# Reshaping a minibinder against a Methylosinus MazF family protein

The target was a MazF family transcriptional regulator from Methylosinus.

Target sequence: MIPTAGDIVWAELDPVRGREQAGRRPALVLSDRSYHEISARAIICPVTSNMREWPFNVALPRGMRTKGAVLVDQIRAVDRSMRLHGLIETAPDEVLSEVRAKLAALVGFDVRDLSHL

Starting binder sequence: SYEELRALAEAAKRTIRERVPNPRLRELALRTIDRIYEKYSSLEELDEEAEDNFEAIIHMLVYIVLKIDAALQ

A model of the two together, with the target as the first chain:
Amino acid sequence: MIPTAGDIVWAELDPVRGREQAGRRPALVLSDRSYHEISARAIICPVTSNMREWPFNVALPRGMRTKGAVLVDQIRAVDRSMRLHGLIETAPDEVLSEVRAKLAALVGFDVRDLSHL
Amino acid sequence: SYEELRALAEAAKRTIRERVPNPRLRELALRTIDRIYEKYSSLEELDEEAEDNFEAIIHMLVYIVLKIDAALQ
């Protein structure tokens, strides 16, 4: 399947170091369909059920099938065919917008300061 | 590898120079790419997770900059 930005998919991610096995976990896709049509990679943020306060976590709204928070600072590029295995659901646009805003802040593009351009 | 990080940063900077006409946004984007590159190139160990993280950040930065540029037009 070819995902689109905002899709939450099953992702095969590296094991947690030590005694834990990460295995499959949900991930939010940030790269859009047009990118996926020319690239074998996708850009994702993992979702964790471990709810803690952190500026770069985005909590998923209640009522979604997927529970937890998007880990924006753990954004990564992965091979789609090797790592991404199936669509769970599509997140509301508000989630994707907040993740993109926090990503801009993470890289030093403060969205509030961009109005001066 | 560190060589791959450099190649990704330079490709992103070429895209910014070619496709972002707003000079203040272009300069901010180029400096941001350089800062991110310097951070990752200074790591003592560059594992696969760090490389995948860097690739994702650089791609999404270019994406965000292009969206901002389009909105300013």

Nothing was tested at the bench, so every structure and every effect on binding below is a computed prediction.

## Helix 3 and its partner, helix 2

The first design changed binder Ala56 to Val, Leu61 to Met and Leu72 to Asn, and ranked far worse than the starting sequence, which remained the template (the best design so far). In helix 3, Ala56 had nestled against target Ile43, Ile75 and Arg76, Leu61 had met target Phe109, and Leu72 had only grazed target Leu117. No reliable complex emerged. Branched valine may have crowded the alanine's site, but its effect was not isolated.

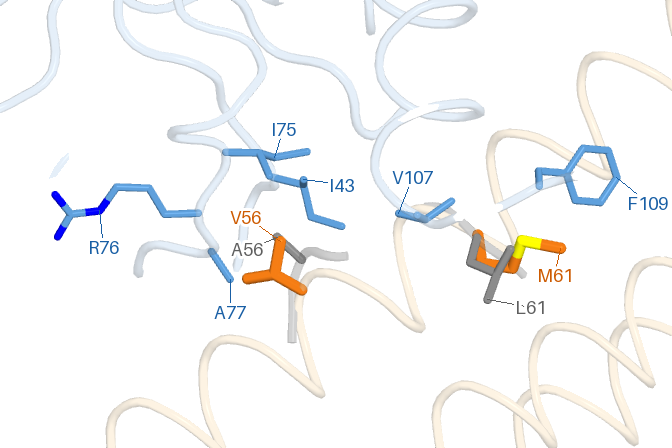
Ala56 to Val and Leu61 to Met, with old side chains in gray, new ones in orange, and target residues including Ile43, Ile75 and Phe109 in blue. Here and below, any dashes link polar atoms that lie close in one sampled model; the discussion ignores those that don't recur across predictions.

Replacing binder Ile36 with Val, Glu55 with Gly and Val65 with Ile was predicted to impair binding severely. Ile36 and Val65 had touched target Val107 and Phe109 respectively, while Glu55 had formed a salt bridge with target Arg41 and rested on target Ala77. The new contacts could not be established. Glycine might have loosened the helix, and even conservative swaps can disturb close packing.

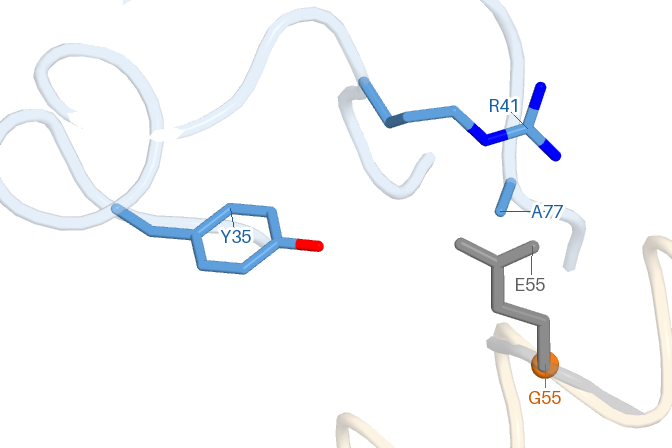
Glu55 to Gly, overlaid on the template's pose beside target Tyr35, Arg41 and Ala77.

In binder helix 2, Leu28 to Asn, Ala29 to Glu and Arg35 to Pro made predicted affinity fall sharply. Leu28 had covered target Phe109 and Leu114, Ala29 had brushed that same phenylalanine, and Arg35 had hydrogen-bonded to the backbone of target Val107. The binder had no dependable placement, plausibly because polar groups now faced a greasy patch and proline disrupted the helix.

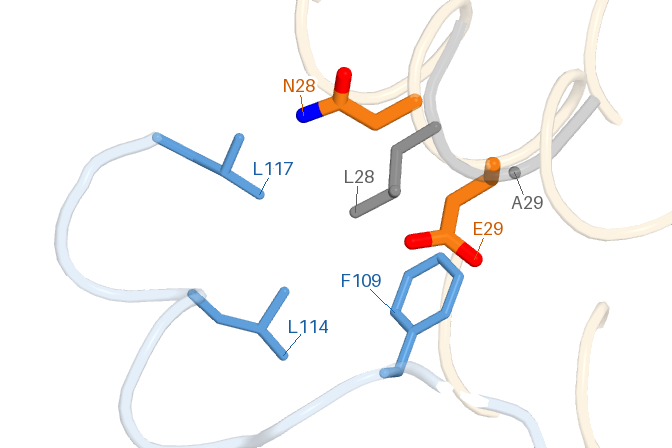
Leu28 to Asn and Ala29 to Glu, overlaid on the template's pose near target Phe109, Leu114 and Leu117.

Binder Ala56 to Val with Leu61 to Trp was far inferior by the score. Both replacements added bulk where side chains already met the target, at its Ile43 and Ile75 patch and at its Phe109. The bound arrangement was again uncertain. This second poor result with Val56 suggested limited room, though tryptophan could also have been responsible.

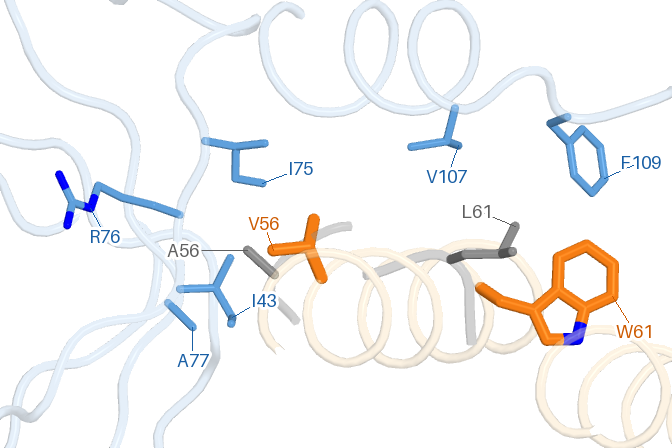
Ala56 to Val and Leu61 to Trp with target Ile43, Ile75, Arg76, Val107 and Phe109.

Together, binder Leu28 to Tyr, Asn53 to Trp and Ile57 to Trp were predicted to be strongly deleterious. Asn53 had hydrogen-bonded to the backbone of target Ile75, Ile57 had leaned on that residue, and Leu28 had lain against target Phe109 and Leu114. Three large rings may have kept the surfaces apart, although there was no trustworthy complex to inspect.

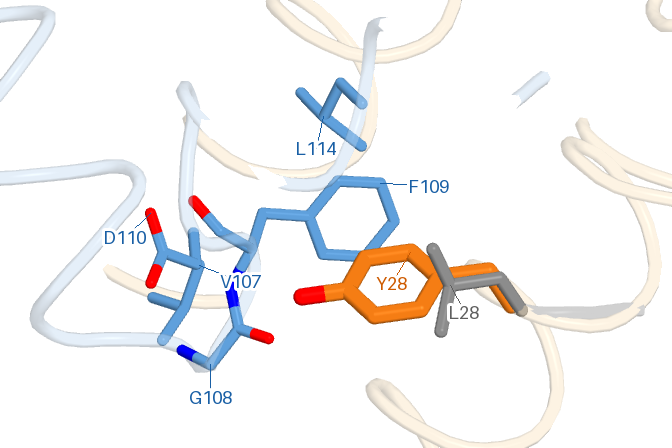
Leu28 to Tyr, overlaid on the template's pose near target Val107, Phe109 and Leu114.

With binder Asn53 to His and Leu61 to Phe, predicted affinity rose, and this design became the template. His53 lay against target Ile75 in place of the earlier backbone hydrogen bond. Phe61 kept leucine's contact with target Phe109 and also reached target Val107, while binder Ile64 gained a contact with target Arg100. Fuller coverage of the hydrophobic patch was a reasonable explanation, but neither replacement was tested alone.

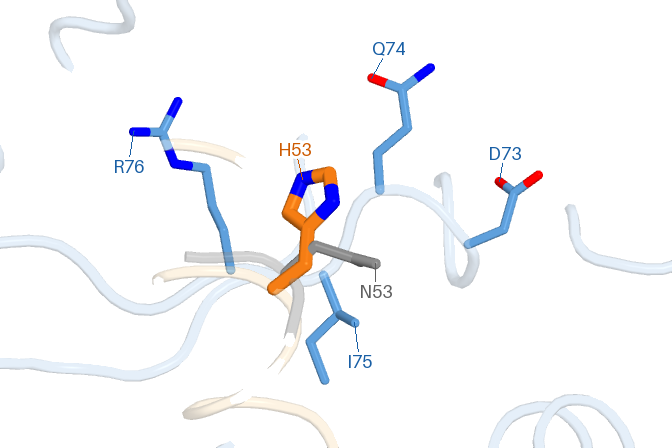
Asn53 to His beside target Asp73, Gln74, Ile75 and Arg76.

Binder His53 to Tyr, Glu55 to Ala and Ile57 to Ser ranked far worse than this new template. His53 and Ile57 had both contacted target Ile75, and Glu55 had engaged target Tyr35, Arg41 and Ala77. No convincing bound structure resulted. Shortening two side chains probably removed useful packing, which the larger tyrosine may not have made up for.

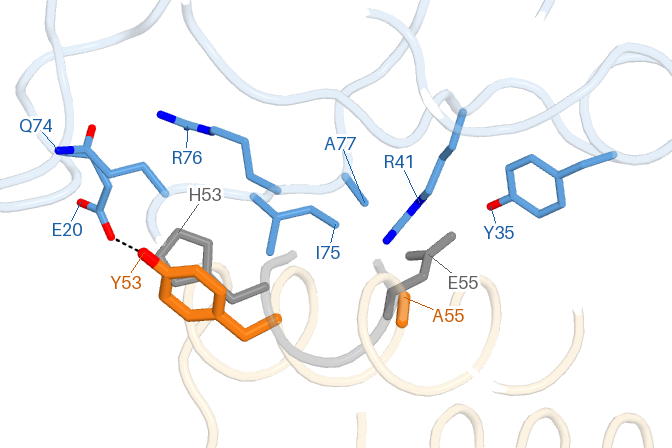
Glu55 to Ala and His53 to Tyr with target Tyr35, Arg41, Ile75 and Ala77.

The next design took binder Arg24 to Tyr, Thr32 to Ala and Ala56 to Leu, and was predicted to impair binding greatly. Arg24 had rested on target Leu117, and Thr32 on target Val107 and Phe109. The new interface was unresolved, but leucine at position 56 fitted the suspicion that larger residues crowded target Ile43 and Ile75. Trimming Thr32 may have added to the cost.

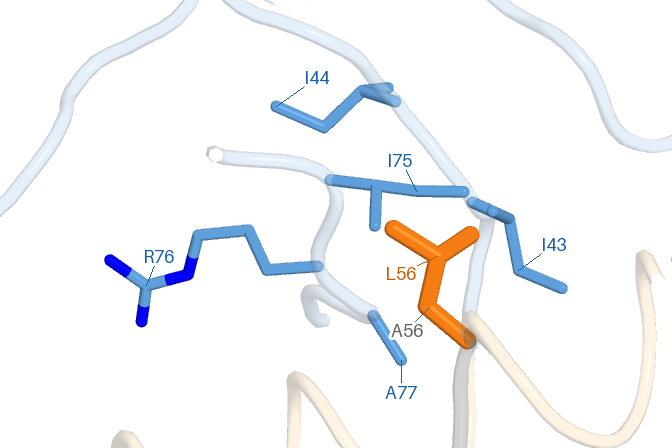
Ala56 to Leu, overlaid on the template's pose against target Ile43, Ile75 and Arg76.

## The arginine edge and the target's C-terminal end

Binder Asp52 to Glu with Phe61 to Trp was far inferior by the score. Asp52 had formed salt bridges with target Arg41 and Arg76, whereas the longer glutamate paired with target Arg76 and Arg83. Trp61 still touched target Val107 and Phe109, but contacts from helix 2 changed: binder Thr32 lost target Phe109, binder Arg35 lost its hydrogen bond to target Gly108, and binder Leu25 traded target Leu114 for Leu117. The larger ring may have displaced that helix.

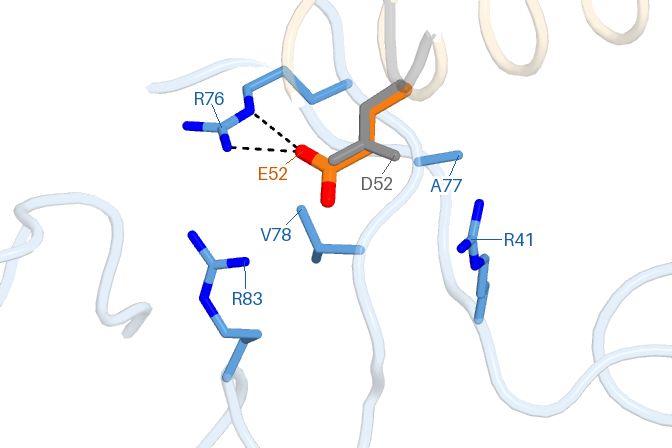
Asp52 to Glu among target Arg41, Arg76, Ala77 and Arg83.

Predicted affinity fell steeply with binder Asn22 to Val, Leu28 to Ile and Glu55 to Tyr. Val22, in a loop, made fuller contact with target Leu117, and Ile28 added target Asp113 to leucine's partners. Tyr55 kept the hydrogen bond to target Tyr35 and the packing against target Arg41 and Ala77, but could form no salt bridge. Binder Asp52 also lost its salt bridges and its packing on target Ala77, so the ring may have disturbed this whole edge.

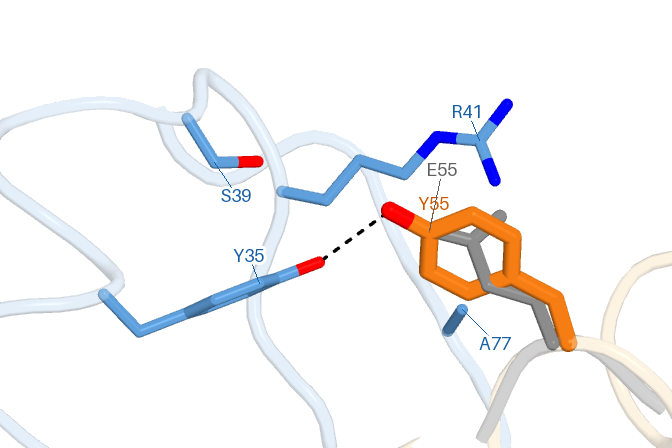
Glu55 to Tyr beside target Tyr35, Ser39, Arg41 and Ala77.

Binder Arg24 to Tyr, Leu28 to Glu and Phe61 to Met ranked worse. Tyr24 added a contact with target Leu114, and binder Leu25 reached target Phe109. However, Glu28 lost target Leu114, and Met61 only skimmed target Val107, where phenylalanine had covered both it and target Phe109. Thinner packing and a charge beside the hydrophobic patch probably outweighed the gains.

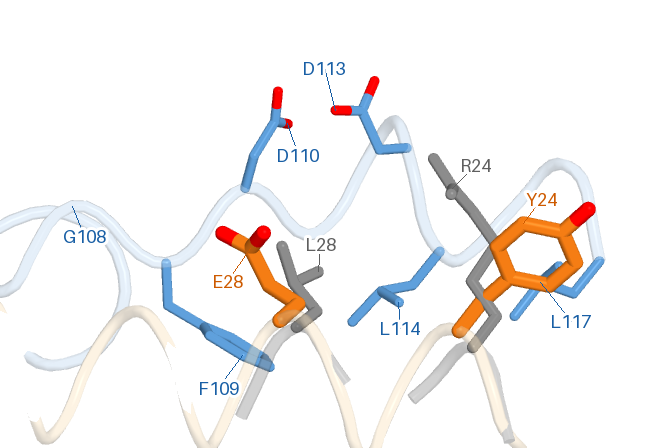
Leu28 to Glu and Arg24 to Tyr near target Phe109, Asp113, Leu114 and Leu117.

Early in binder helix 3, Glu49 to Arg and Asp52 to Tyr were predicted to be highly deleterious. Glu49 had touched target Val16, and Asp52 had paired with target Arg41 and Arg76. The binder could not be placed with confidence. Exchanging two acids for a cation and a bulky ring plausibly suited this arginine-rich surface poorly.

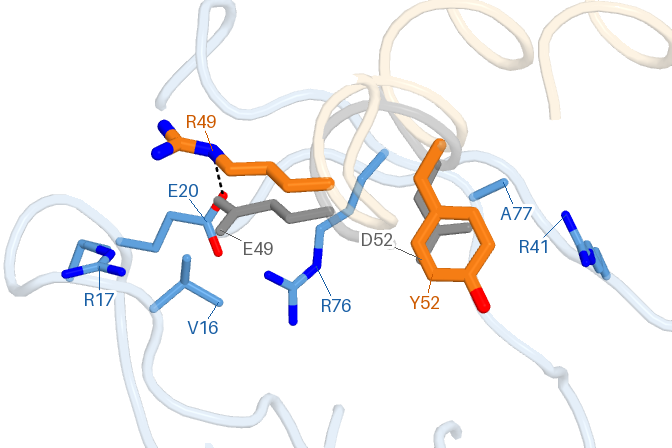
Asp52 to Tyr and Glu49 to Arg with target Val16, Arg17, Arg41 and Arg76.

Binder Asp47 to Thr, Asp52 to Asn and Tyr63 to Asp were predicted to improve binding, and all three entered the template. Loop position 47 had no stable target contact before or after. Asn52 gave up the salt bridges but still rested on target Ala77 and hydrogen-bonded to its backbone. Asp63 lost tyrosine's hydrogen bond and packing with target Arg100 and sat near the like-charged target Asp32, while binder Lys67 came up against that arginine. Binder Leu28 and Glu55 also shed contacts. These changes did not explain the gain, but they showed that the Asp52 salt bridges were dispensable here.

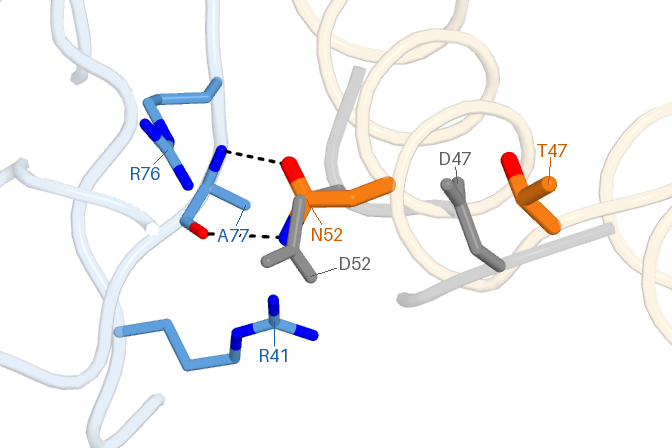
Asp52 to Asn and Asp47 to Thr with target Arg41, Arg76 and Ala77.

## Along the face of helix 3

Against that template, binder His53 to Ala with Lys67 to Tyr was inferior by the score. His53 had touched target Ile75 and hydrogen-bonded to the backbone of target Asp73, whereas alanine scarcely reached the surface. Tyr67 lost lysine's contact with target Arg100 and found no steady partner. These losses apparently mattered more than new hydrogen bonds from binder Asn52 and Glu55 to target Arg41 and Tyr35.

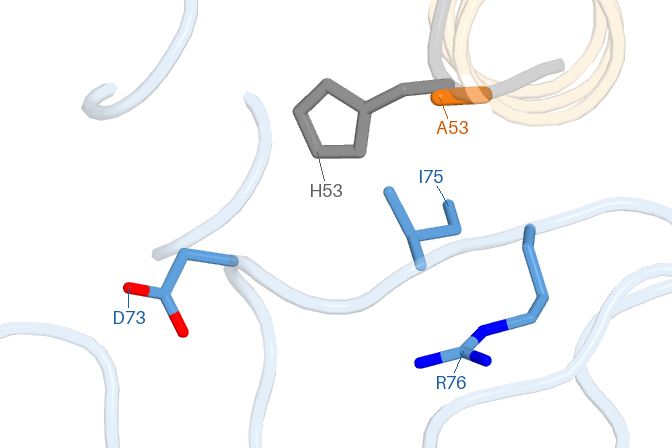
His53 to Ala beside target Asp73, Ile75 and Arg76.

Binder Arg35 to Lys and Glu55 to Met were predicted to be about neutral and were not carried forward. Lysine preserved the hydrogen bond to the backbone of target Gly108, and methionine exchanged the salt bridge with target Arg41 for packing against it. A long, flexible side chain thus seemed sufficient at position 55 in this template, a reason not to blame the earlier Gly, Ala and Tyr results on lost charge alone.

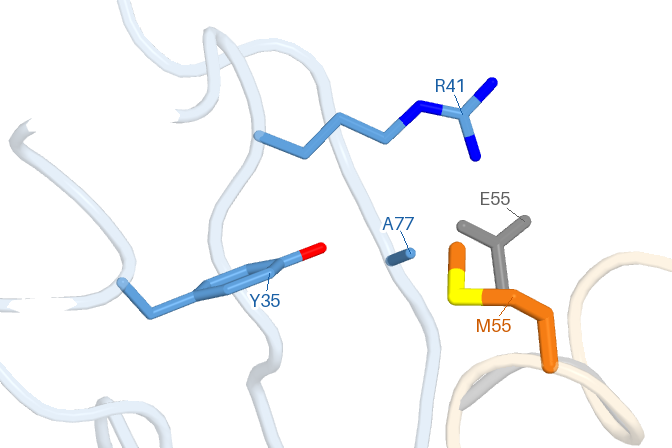
Glu55 to Met near target Tyr35, Arg41 and Ala77.

Binder Ala56 to Gly, Met60 to Val and Lys67 to Arg ranked better and formed the next template. Gly56 only grazed target Ile75 and Arg76, where alanine had packed. Val60 retained methionine's contacts with target Leu30, Ile43, Ile75 and Leu103, and Arg67 stayed against target Arg100 despite the shared charge. Binder Leu28 regained target Phe109, binder Asn52 gained a hydrogen bond to target Arg41, and binder Asp63 was no longer close to target Asp32. The smaller central residues may have let the helix seat better, though no single replacement could be credited.

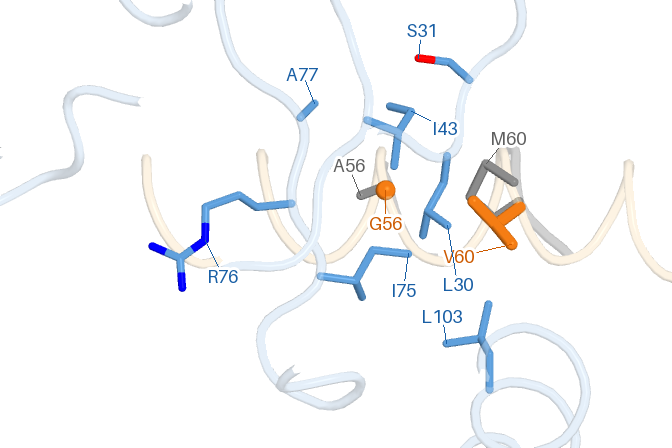
Met60 to Val and Ala56 to Gly against target Leu30, Ile43, Ile75 and Leu103.

With binder Arg24 to Gln, His59 to Arg and Arg67 to Pro, predicted affinity fell far below the template's. Arg24 had hydrogen-bonded to the backbone of target Asp113, His59 had fitted against target Ser31, Tyr35 and Ile43, and Arg67 had met target Arg100. No credible complex was obtained. Proline probably distorted helix 3, and a long, charged arginine may not have fitted histidine's niche.

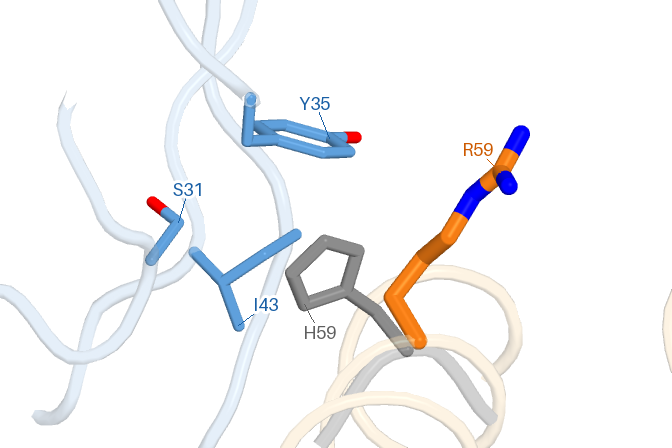
His59 to Arg beside target Ser31, Tyr35 and Ile43.

## The interface as a whole

The best design overall was the template carrying Thr47, Asn52, His53, Gly56, Val60, Phe61, Asp63 and Arg67. It ranked far better than the start, and its interface was predicted with confidence.

Final binder sequence: SYEELRALAEAAKRTIRERVPNPRLRELALRTIDRIYEKYSSLEELTEEAENHFEGIIHVFVDIVLRIDAALQ

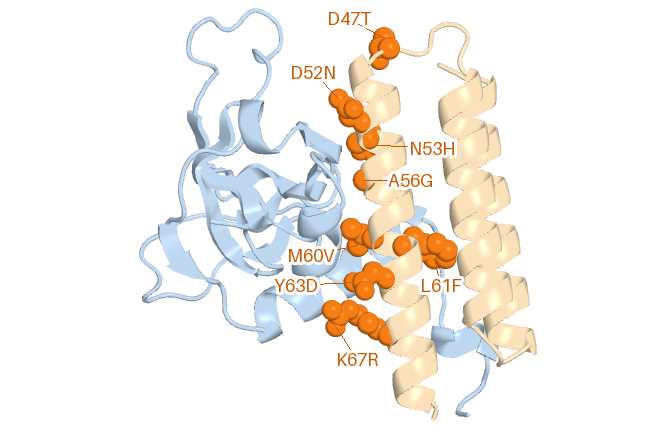
The whole final complex, with the target in pale blue, the binder in pale orange, and side chains that differ from the start as orange spheres.

The predictions favored a binder that covered two hydrophobic patches, although replacements always came in groups, so each positional preference was an inference. On the patch around target Ile43 and Ile75, they favored a very small residue at binder position 56, aliphatic residues at 57 and 60, and the retained His59. On the patch formed by target Val107, Phe109 and Leu114, they favored binder Phe61 supported by Leu25, Leu28, Thr32, Ile36 and Ile68. Binder Ile64 extended the packing over target Arg100 and Leu103.

Around the rim, the favored residues were polar. Binder Asn52 and His53 hydrogen-bonded to the target backbone at Ala77 and Asp73, and binder Arg24 did so at target Asp113. Either Arg or Lys at binder position 35 reached the backbone of target Gly108. Binder Glu55 and Asp63 ended up in salt bridges with target Arg41 and Arg100, though Met appeared acceptable at 55.

The predictions disfavored designs that enlarged binder position 56, put Tyr or Trp at 52, 53, 55 or 57, or placed Trp or Met at 61. They also went against designs with polar residues at 28 or 57, very short side chains at 53 or 55, or proline within either contacting helix.